The target is a PDZ domain-containing protein from Eumetazoa.

Target sequence: SWLRDLNAMFPLQVSLNMDDGRSLGLMIRGGAEYGLGIYITGVDPGSAADAGGLKVGDQILEVDGQSFVIISHDEAVHILKTGCHLRMKVRDVGRQTTHVQGACCPSGCSWLC

Starting minibinder sequence: ESKTYTLRIPVSAEALDEELLDEIFEVIFEAAKSNGSEEDVEKILEKVLEEKGLPEDDEVDFKFTLL

Structure prediction before any mutation:
Amino acid sequence: SWLRDLNAMFPLQVSLNMDDGRSLGLMIRGGAEYGLGIYITGVDPGSAADAGGLKVGDQILEVDGQSFVIISHDEAVHILKTGCHLRMKVRDVGRQTTHVQGACCPSGCSWLC
Amino acid sequence: ESKTYTLRIPVSAEALDEELLDEIFEVIFEAAKSNGSEEDVEKILEKVLEEKGLPEDDEVDFKFTLL
């Protein structure tokens, strides 16, 4: 679709660098097997994720050119563990979207849940 | 090194509001940083839910990974 809201038009691009040995410091939830995207649920202060500006509640949309919109949890983990440099696109969708299956319209009519 | 938690929490999806989710996620995050076991995390979460008096007749699955 073209786009269903303005937040989808302006994802944030974030670059993470772990050359100095800092941990990624990122906790994620979700995956296609749960009917969910990949969402950030924890960011460790002082980590690469923190330094890069990742926030709890962000949805990860893309990592190093690979879409995270429909991806299994384990595949997402595999990609995020690759290398010391990650380039990501994220979207602030609020925490209510991390629970999306319970919040969507019963008829499947919601393009914005 | 990553740590993955697959948790079955005795709470209905309808009882999960933003405040409760924040509390659940914080417990899991702190436990993961402390290298806690899934069993330890589930026990802590069950205590949190018991203190709130929530029904125990439903279950929600959560999968988290600390990277």

All structures and binding outcomes here are computed predictions, with no experiment behind them.

Trial 1. What consequence does Glu1Ser + Glu18Asp + Leu67Gln in the binder have for binding?

Prediction: Binding becomes much weaker, and the complex can no longer be modelled reliably. In the parent, here the starting design, Glu1 makes no lasting contact and Glu18 touches target Gln96. Leu67 rests against target Leu24, Leu80 and Lys81, its backbone hydrogen-bonded to target Gly25 and Leu26. Polar glutamine in this largely greasy site is the likeliest cause, though the mutations are not tested separately.

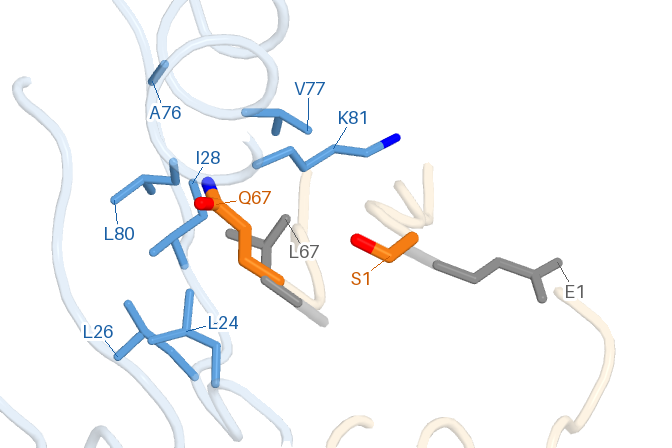
Leu67Gln and Glu1Ser laid onto the parent's pose near target Leu24, Leu80 and Lys81, with old side chains gray, new ones orange and target residues blue. The close-ups each come from a single predicted structure, whose polar contacts are dashed; some don't hold up in repeat predictions, and the text doesn't count them.

Trial 2. Could you tell me whether Phe62Met makes this a weaker binder?

Prediction: Not weaker, just about equivalent. Phe62, on the binder's second strand, only grazes target Arg29, whereas flexible methionine lies against target Arg29 and Leu36. The added contact brings no clear benefit, so the parent stays.

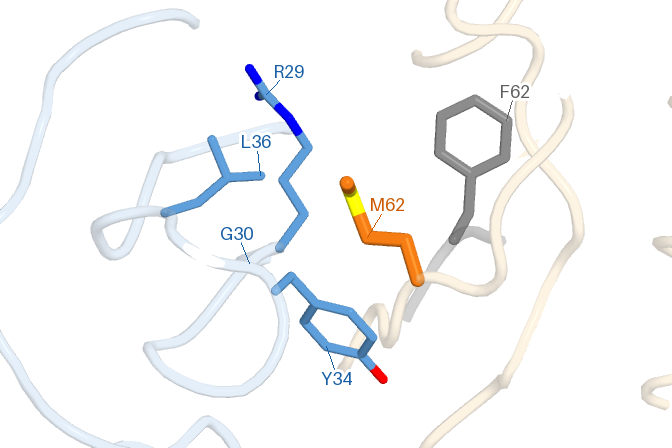
Phe62Met with target Arg29, Tyr34 and Leu36.

Trial 3. Does Leu16Tyr + Ile28Leu + Phe29Met impair binding?

Prediction: Yes, severely. In the binder's first helix, Met29 reaches the same target residues as Phe29 (Met27, Gly42, Val43 and Asp44), but Leu28 nearly loses the contact Ile28 has with target Met27. Tyr16, in a loop, newly touches target Gly108. The binder shifts, and its Phe64 leaves target Thr41. The helix may fit less well with these side-chain shapes, but no single mutation can be blamed.

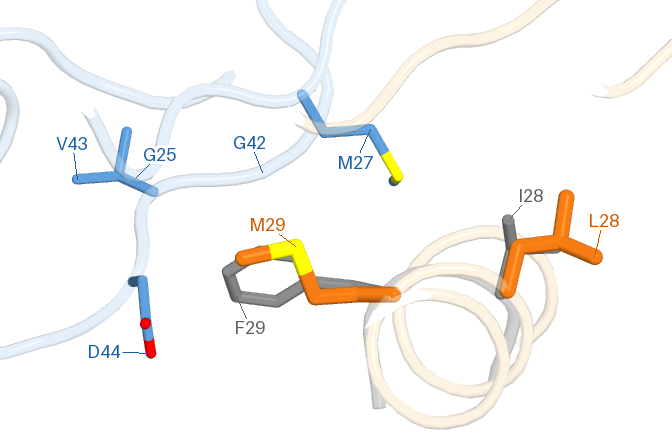
Phe29Met and Ile28Leu with target Met27, Gly42, Val43 and Asp44.

Trial 4. What's the binding outcome of Ile28Val + Ala32Met + Phe64Tyr?

Prediction: A large reduction. The shorter Val28 lets go of target Met27, and Met32, like the alanine before it, finds no stable partner. On the binder's second strand, Tyr64 keeps the phenylalanine's contacts with target Met27 and Arg29 but loses Thr41. Binder Phe29 also loses target Asp44. Packing thins on both helix and strand, and this trial alone cannot say which matters more.

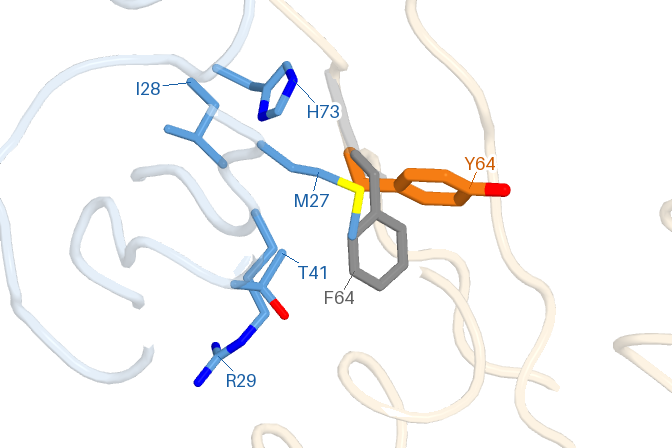
Phe64Tyr with target Met27, Arg29 and Thr41.

Trial 5. Good or bad for binding: Ala32Met alone?

Prediction: Neither good nor bad. Methionine reaches from the binder's helix to target Met27, which alanine does not, yet the design fares about the same and the parent stays. Ala32Met by itself is therefore unlikely to explain the previous trial.

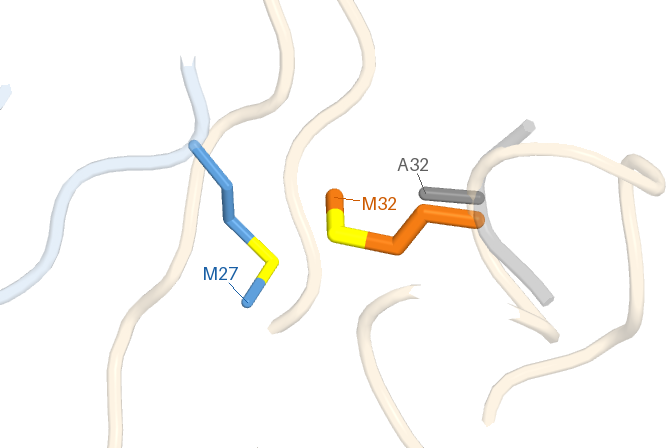
Ala32Met with target Met27.

Trial 6. Is Phe29Leu something I'd regret ordering, binding-wise?

Prediction: Probably; binding gets much worse. Binder Phe29 spans target Met27, Gly42, Val43 and Asp44, while leucine touches only Met27 and Thr41. The binder moves, and its Ile28 and Phe64 both come off target Met27. The broad, flat ring seems to seat the helix in a way that leucine cannot, although both are hydrophobic.

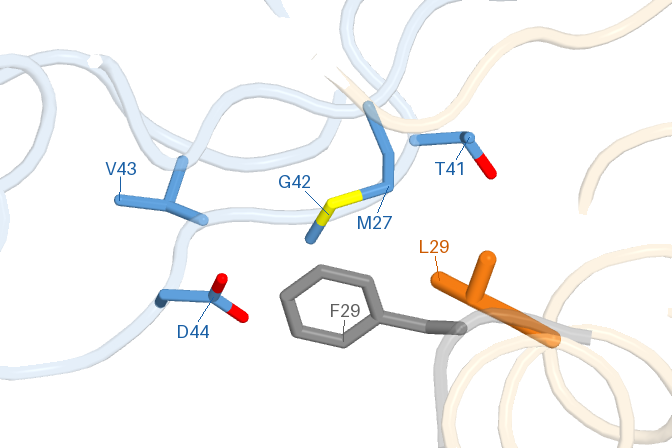
Phe29Leu with target Met27, Thr41, Gly42, Val43 and Asp44.

Trial 7. What does Leu66Pro do to binding?

Prediction: Binding becomes weaker. Proline still touches target Met27, as leucine does, but the binder shifts: its Ser2 loses packing against target Lys81, its Ile28 against Met27 and its Phe29 against Gly42. Position 66 lies between binder Thr65 and Leu67, whose backbones pair with a target strand. Proline restricts the backbone and lacks an amide hydrogen, so it probably distorts this stretch.

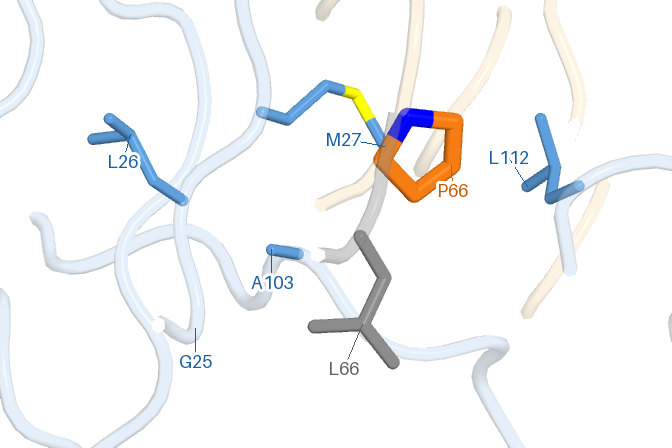
Leu66Pro with target Gly25, Leu26 and Met27.

Trial 8. I was wondering, does Asp61Glu weaken binding?

Prediction: Not weaker; stronger, in fact. Asp61, on the binder's second strand, leans against target Tyr34. Glutamate keeps that contact and adds a hydrogen bond to the same residue, presumably because an extra methylene brings its carboxylate within reach. This variant becomes the parent.

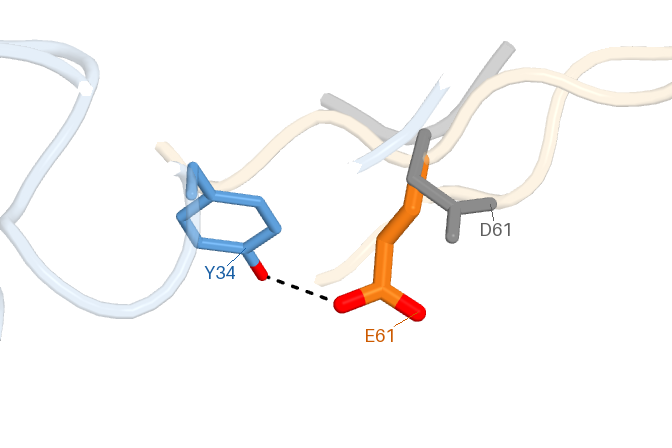
Asp61Glu with target Tyr34.

Trial 9. Does Phe25Val + Phe64Leu + Leu66Ile impair binding?

Prediction: Yes, binding is greatly impaired. Binder Phe25 and Phe64 both lie against target Arg29 and Thr41. Val25 retains only Thr41, and Leu64 only its contact with target Met27, which Ile66 also touches as Leu66 does. The binder slides, taking its Phe29 off target Val43 and Asp44. Removing both rings plausibly leaves this surface poorly covered, though each mutation's share is unknown.

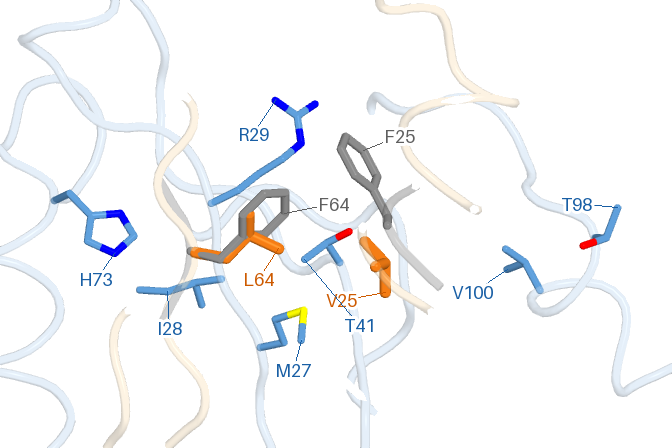
Phe64Leu and Phe25Val with target Met27, Arg29 and Thr41.

Trial 10. What's the binding outcome of Glu1Ser + Phe25Tyr + Ile28Val?

Prediction: An improvement. Binder Tyr25 preserves the ring's packing against target Arg29 and Thr41 and adds a hydrogen bond to Arg29, which binder Phe62 now also contacts. Val28 stays on target Met27 this time, and position 1 remains unengaged. The hydrogen bond is an appealing explanation, but it is not isolated. All three mutations enter the new parent, alongside Asp61Glu.

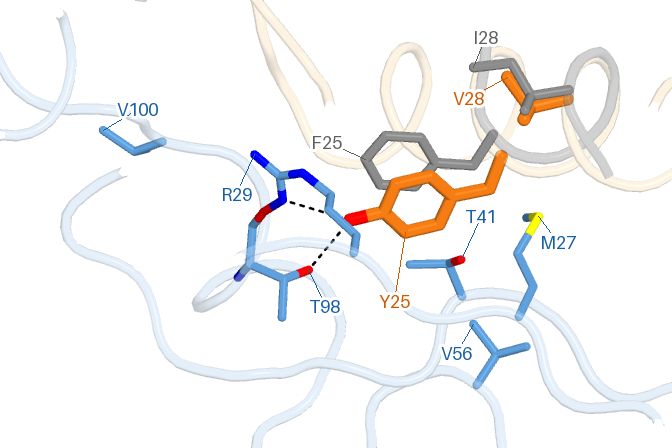
Phe25Tyr and Ile28Val with target Met27, Arg29 and Thr41.

Trial 11. Good or bad for binding: Leu21Glu + Glu61Asp + Lys63Gly?

Prediction: Bad. On the binder's helix, Leu21 only brushes target Arg95, while Glu21 forms salt bridges with target Arg29 and Arg95 and a hydrogen bond to Thr98. On the strand, however, Asp61 gives up the hydrogen bond to target Tyr34. Gly63 keeps a backbone bond to target Gly30 but loses the lysine's salt bridge with target Asp74 and its packing against Tyr34 and His73. The strand's losses appear to outweigh the helix's gains.

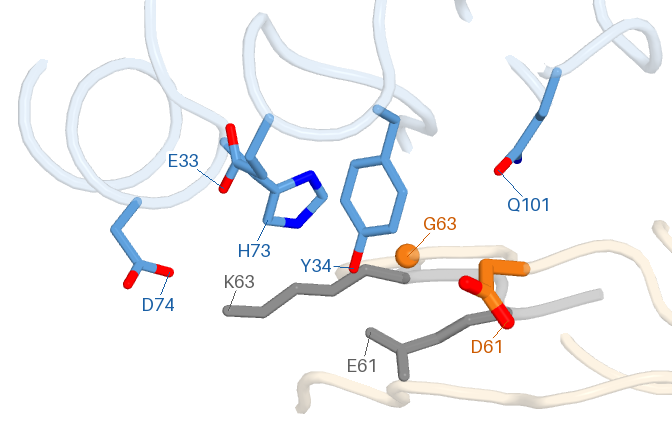
Lys63Gly and Glu61Asp with target Tyr34, His73 and Asp74.

Trial 12. Would I regret ordering Leu16Phe + Lys33Leu + Leu67Phe?

Prediction: Probably; binding gets worse. Binder Phe67 keeps the leucine's contacts and backbone bonds, and also presses on target Leu26, Ile28 and Val77. Phe16 newly reaches target Val100, while Leu33, on the helix, forfeits the lysine's salt bridge with target Asp44. The lost charge pair or crowding by Phe67 could be responsible; the contacts do not settle which.

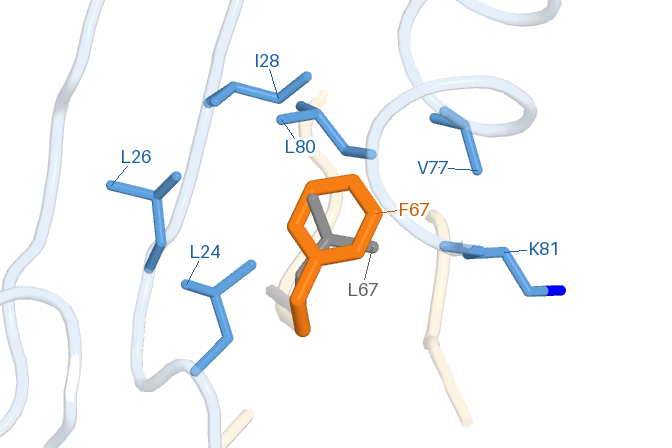
Leu67Phe with target Leu24, Leu26, Ile28, Val77, Leu80 and Lys81.

Trial 13. What consequence does Phe64Tyr alone have for binding?

Prediction: Binding becomes much weaker. As in trial 4, binder Tyr64 holds on to target Met27 and Arg29 but loses Thr41, and here binder Phe62 also leaves target Arg29. The only chemical difference is a hydroxyl, which suggests a snug site with no room or partner for it. This mutation may account for much of trial 4's result.

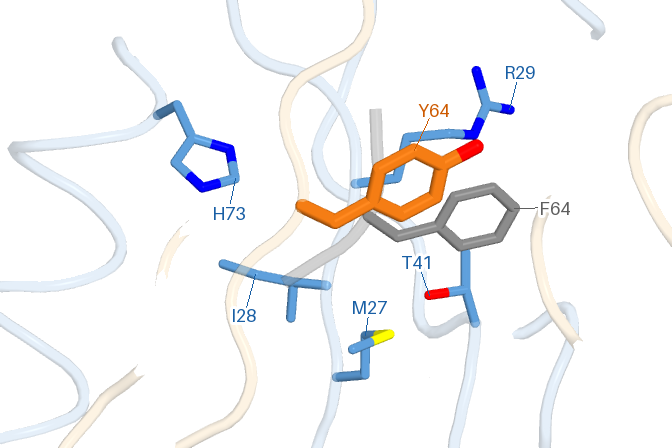
Phe64Tyr with target Met27, Arg29 and Thr41.

Trial 14. Might Ser2Glu + Glu18Leu + Thr65Met make this a weaker binder?

Prediction: Yes, far weaker, with no trustworthy placement on the target. In the parent, Ser2 hydrogen-bonds to target Lys81 and Glu18 rests against target Arg95. Thr65 pairs its backbone with target Ile28, hydrogen-bonds to His73 and touches Val77. Methionine is longer and lacks threonine's hydroxyl, so it may disrupt this anchor, but the other mutations could contribute.

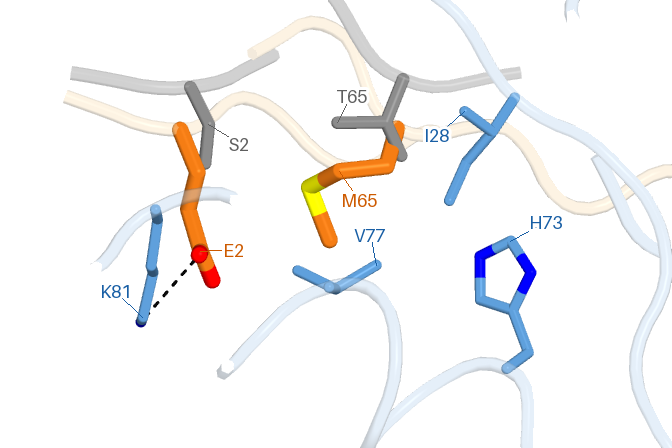
Thr65Met and Ser2Glu with target Ile28, His73, Val77 and Lys81.

Trial 15. Does Phe29Leu impair binding in the current parent?

Prediction: Yes, binding is impaired, though the drop is less steep than in trial 6. Binder Leu29 touches only target Met27, abandoning Gly42, Val43 and Asp44. The same loss in a different parent supports the idea that this patch needs the ring's reach.

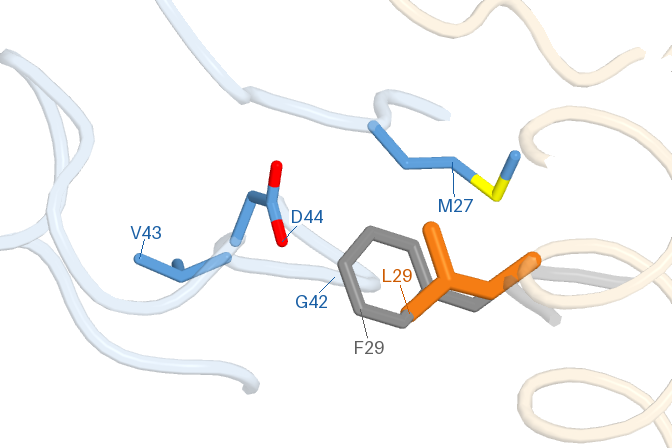
Phe29Leu with target Met27, Gly42, Val43 and Asp44.

Trial 16. What's the binding outcome of Ala32Met in the current parent?

Prediction: No meaningful shift. Binder Met32 again adds a contact with target Met27, and again the parent stays. Binder Val28, Phe29, Phe64 and Leu66 already surround that residue, perhaps leaving little to gain.

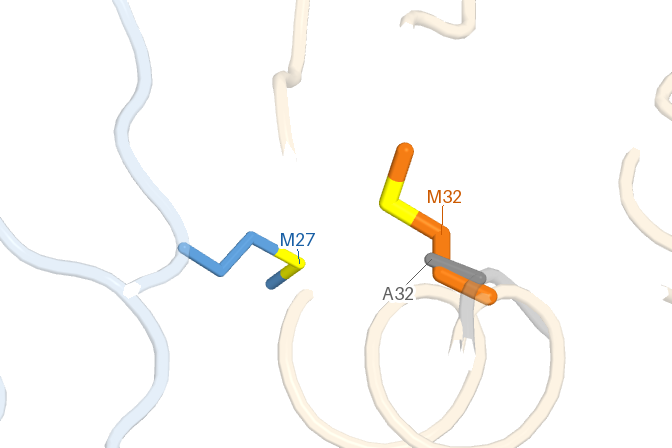
Ala32Met with target Met27.

Trial 17. Good or bad for binding: Tyr25Asp?

Prediction: Neither. Binder Asp25 trades the tyrosine's hydrogen bond and packing with target Arg29 for a salt bridge, and still touches target Thr41. Binder Leu21 comes onto that arginine as Phe62 leaves it. Charge pairing seems to compensate for the missing ring, and the parent is retained.

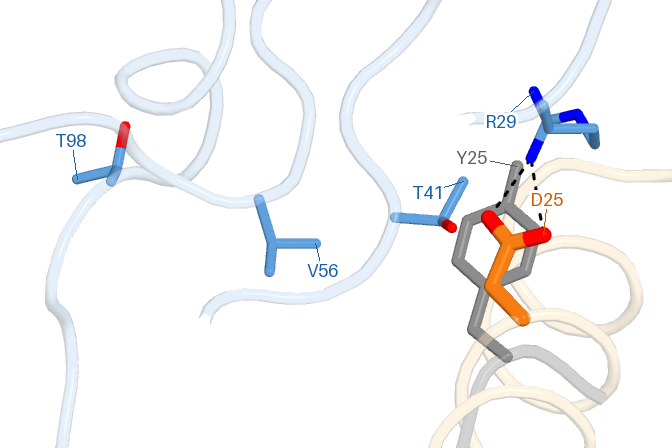
Tyr25Asp with target Arg29 and Thr41.

The best design overall comes from trial 10 and carries Glu1Ser + Phe25Tyr + Ile28Val + Asp61Glu. It is predicted to bind better than the starting design, with a confidently modelled interface.

Final sequence: SSKTYTLRIPVSAEALDEELLDEIYEVVFEAAKSNGSEEDVEKILEKVLEEKGLPEDDEVEFKFTLL

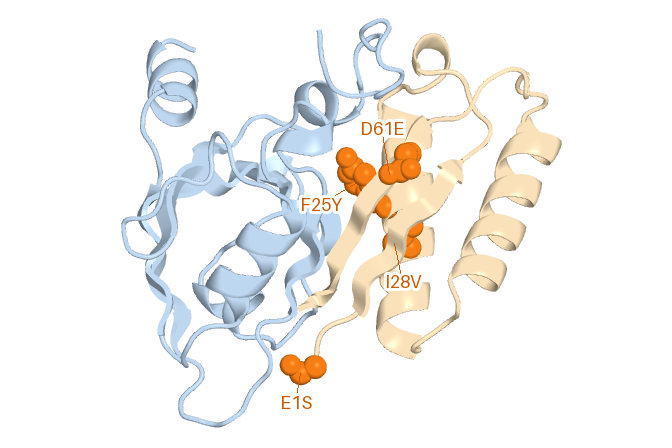
The final complex, with the target pale blue, the binder pale orange and side chains that differ from the start as orange spheres.

What does this target want from a binder?

The predictions favor a strand that pairs with the target's backbone at Gly25, Leu26, Ile28 and Gly30. Along that binder strand, they favor Glu61 for its hydrogen bond to target Tyr34, and Phe64 for its fit against target Met27, Arg29 and Thr41. The best design also keeps Lys63 opposite target Asp74, Thr65 beside target His73 and hydrophobic Leu67 against target Leu24 and Leu80, although these three are only ever changed alongside other mutations.

On the binder's helix, the predictions favor Phe29 across target Met27 and Gly42 to Asp44. Position 25 does well with a side chain that can bond to target Arg29, whether tyrosine or aspartate. Salt bridges from binder Asp22 to target Arg95 and from binder Lys33 to target Asp44 complete the modelled helix interface.

The clearest things to avoid in the binder are leucine at 29, tyrosine at 64 and proline at 66, each predicted to weaken binding on its own. Methionine at 32 or 62 adds contact without a computed benefit, so the predictions favor well-matched shapes and polar partners over simply touching more of the target.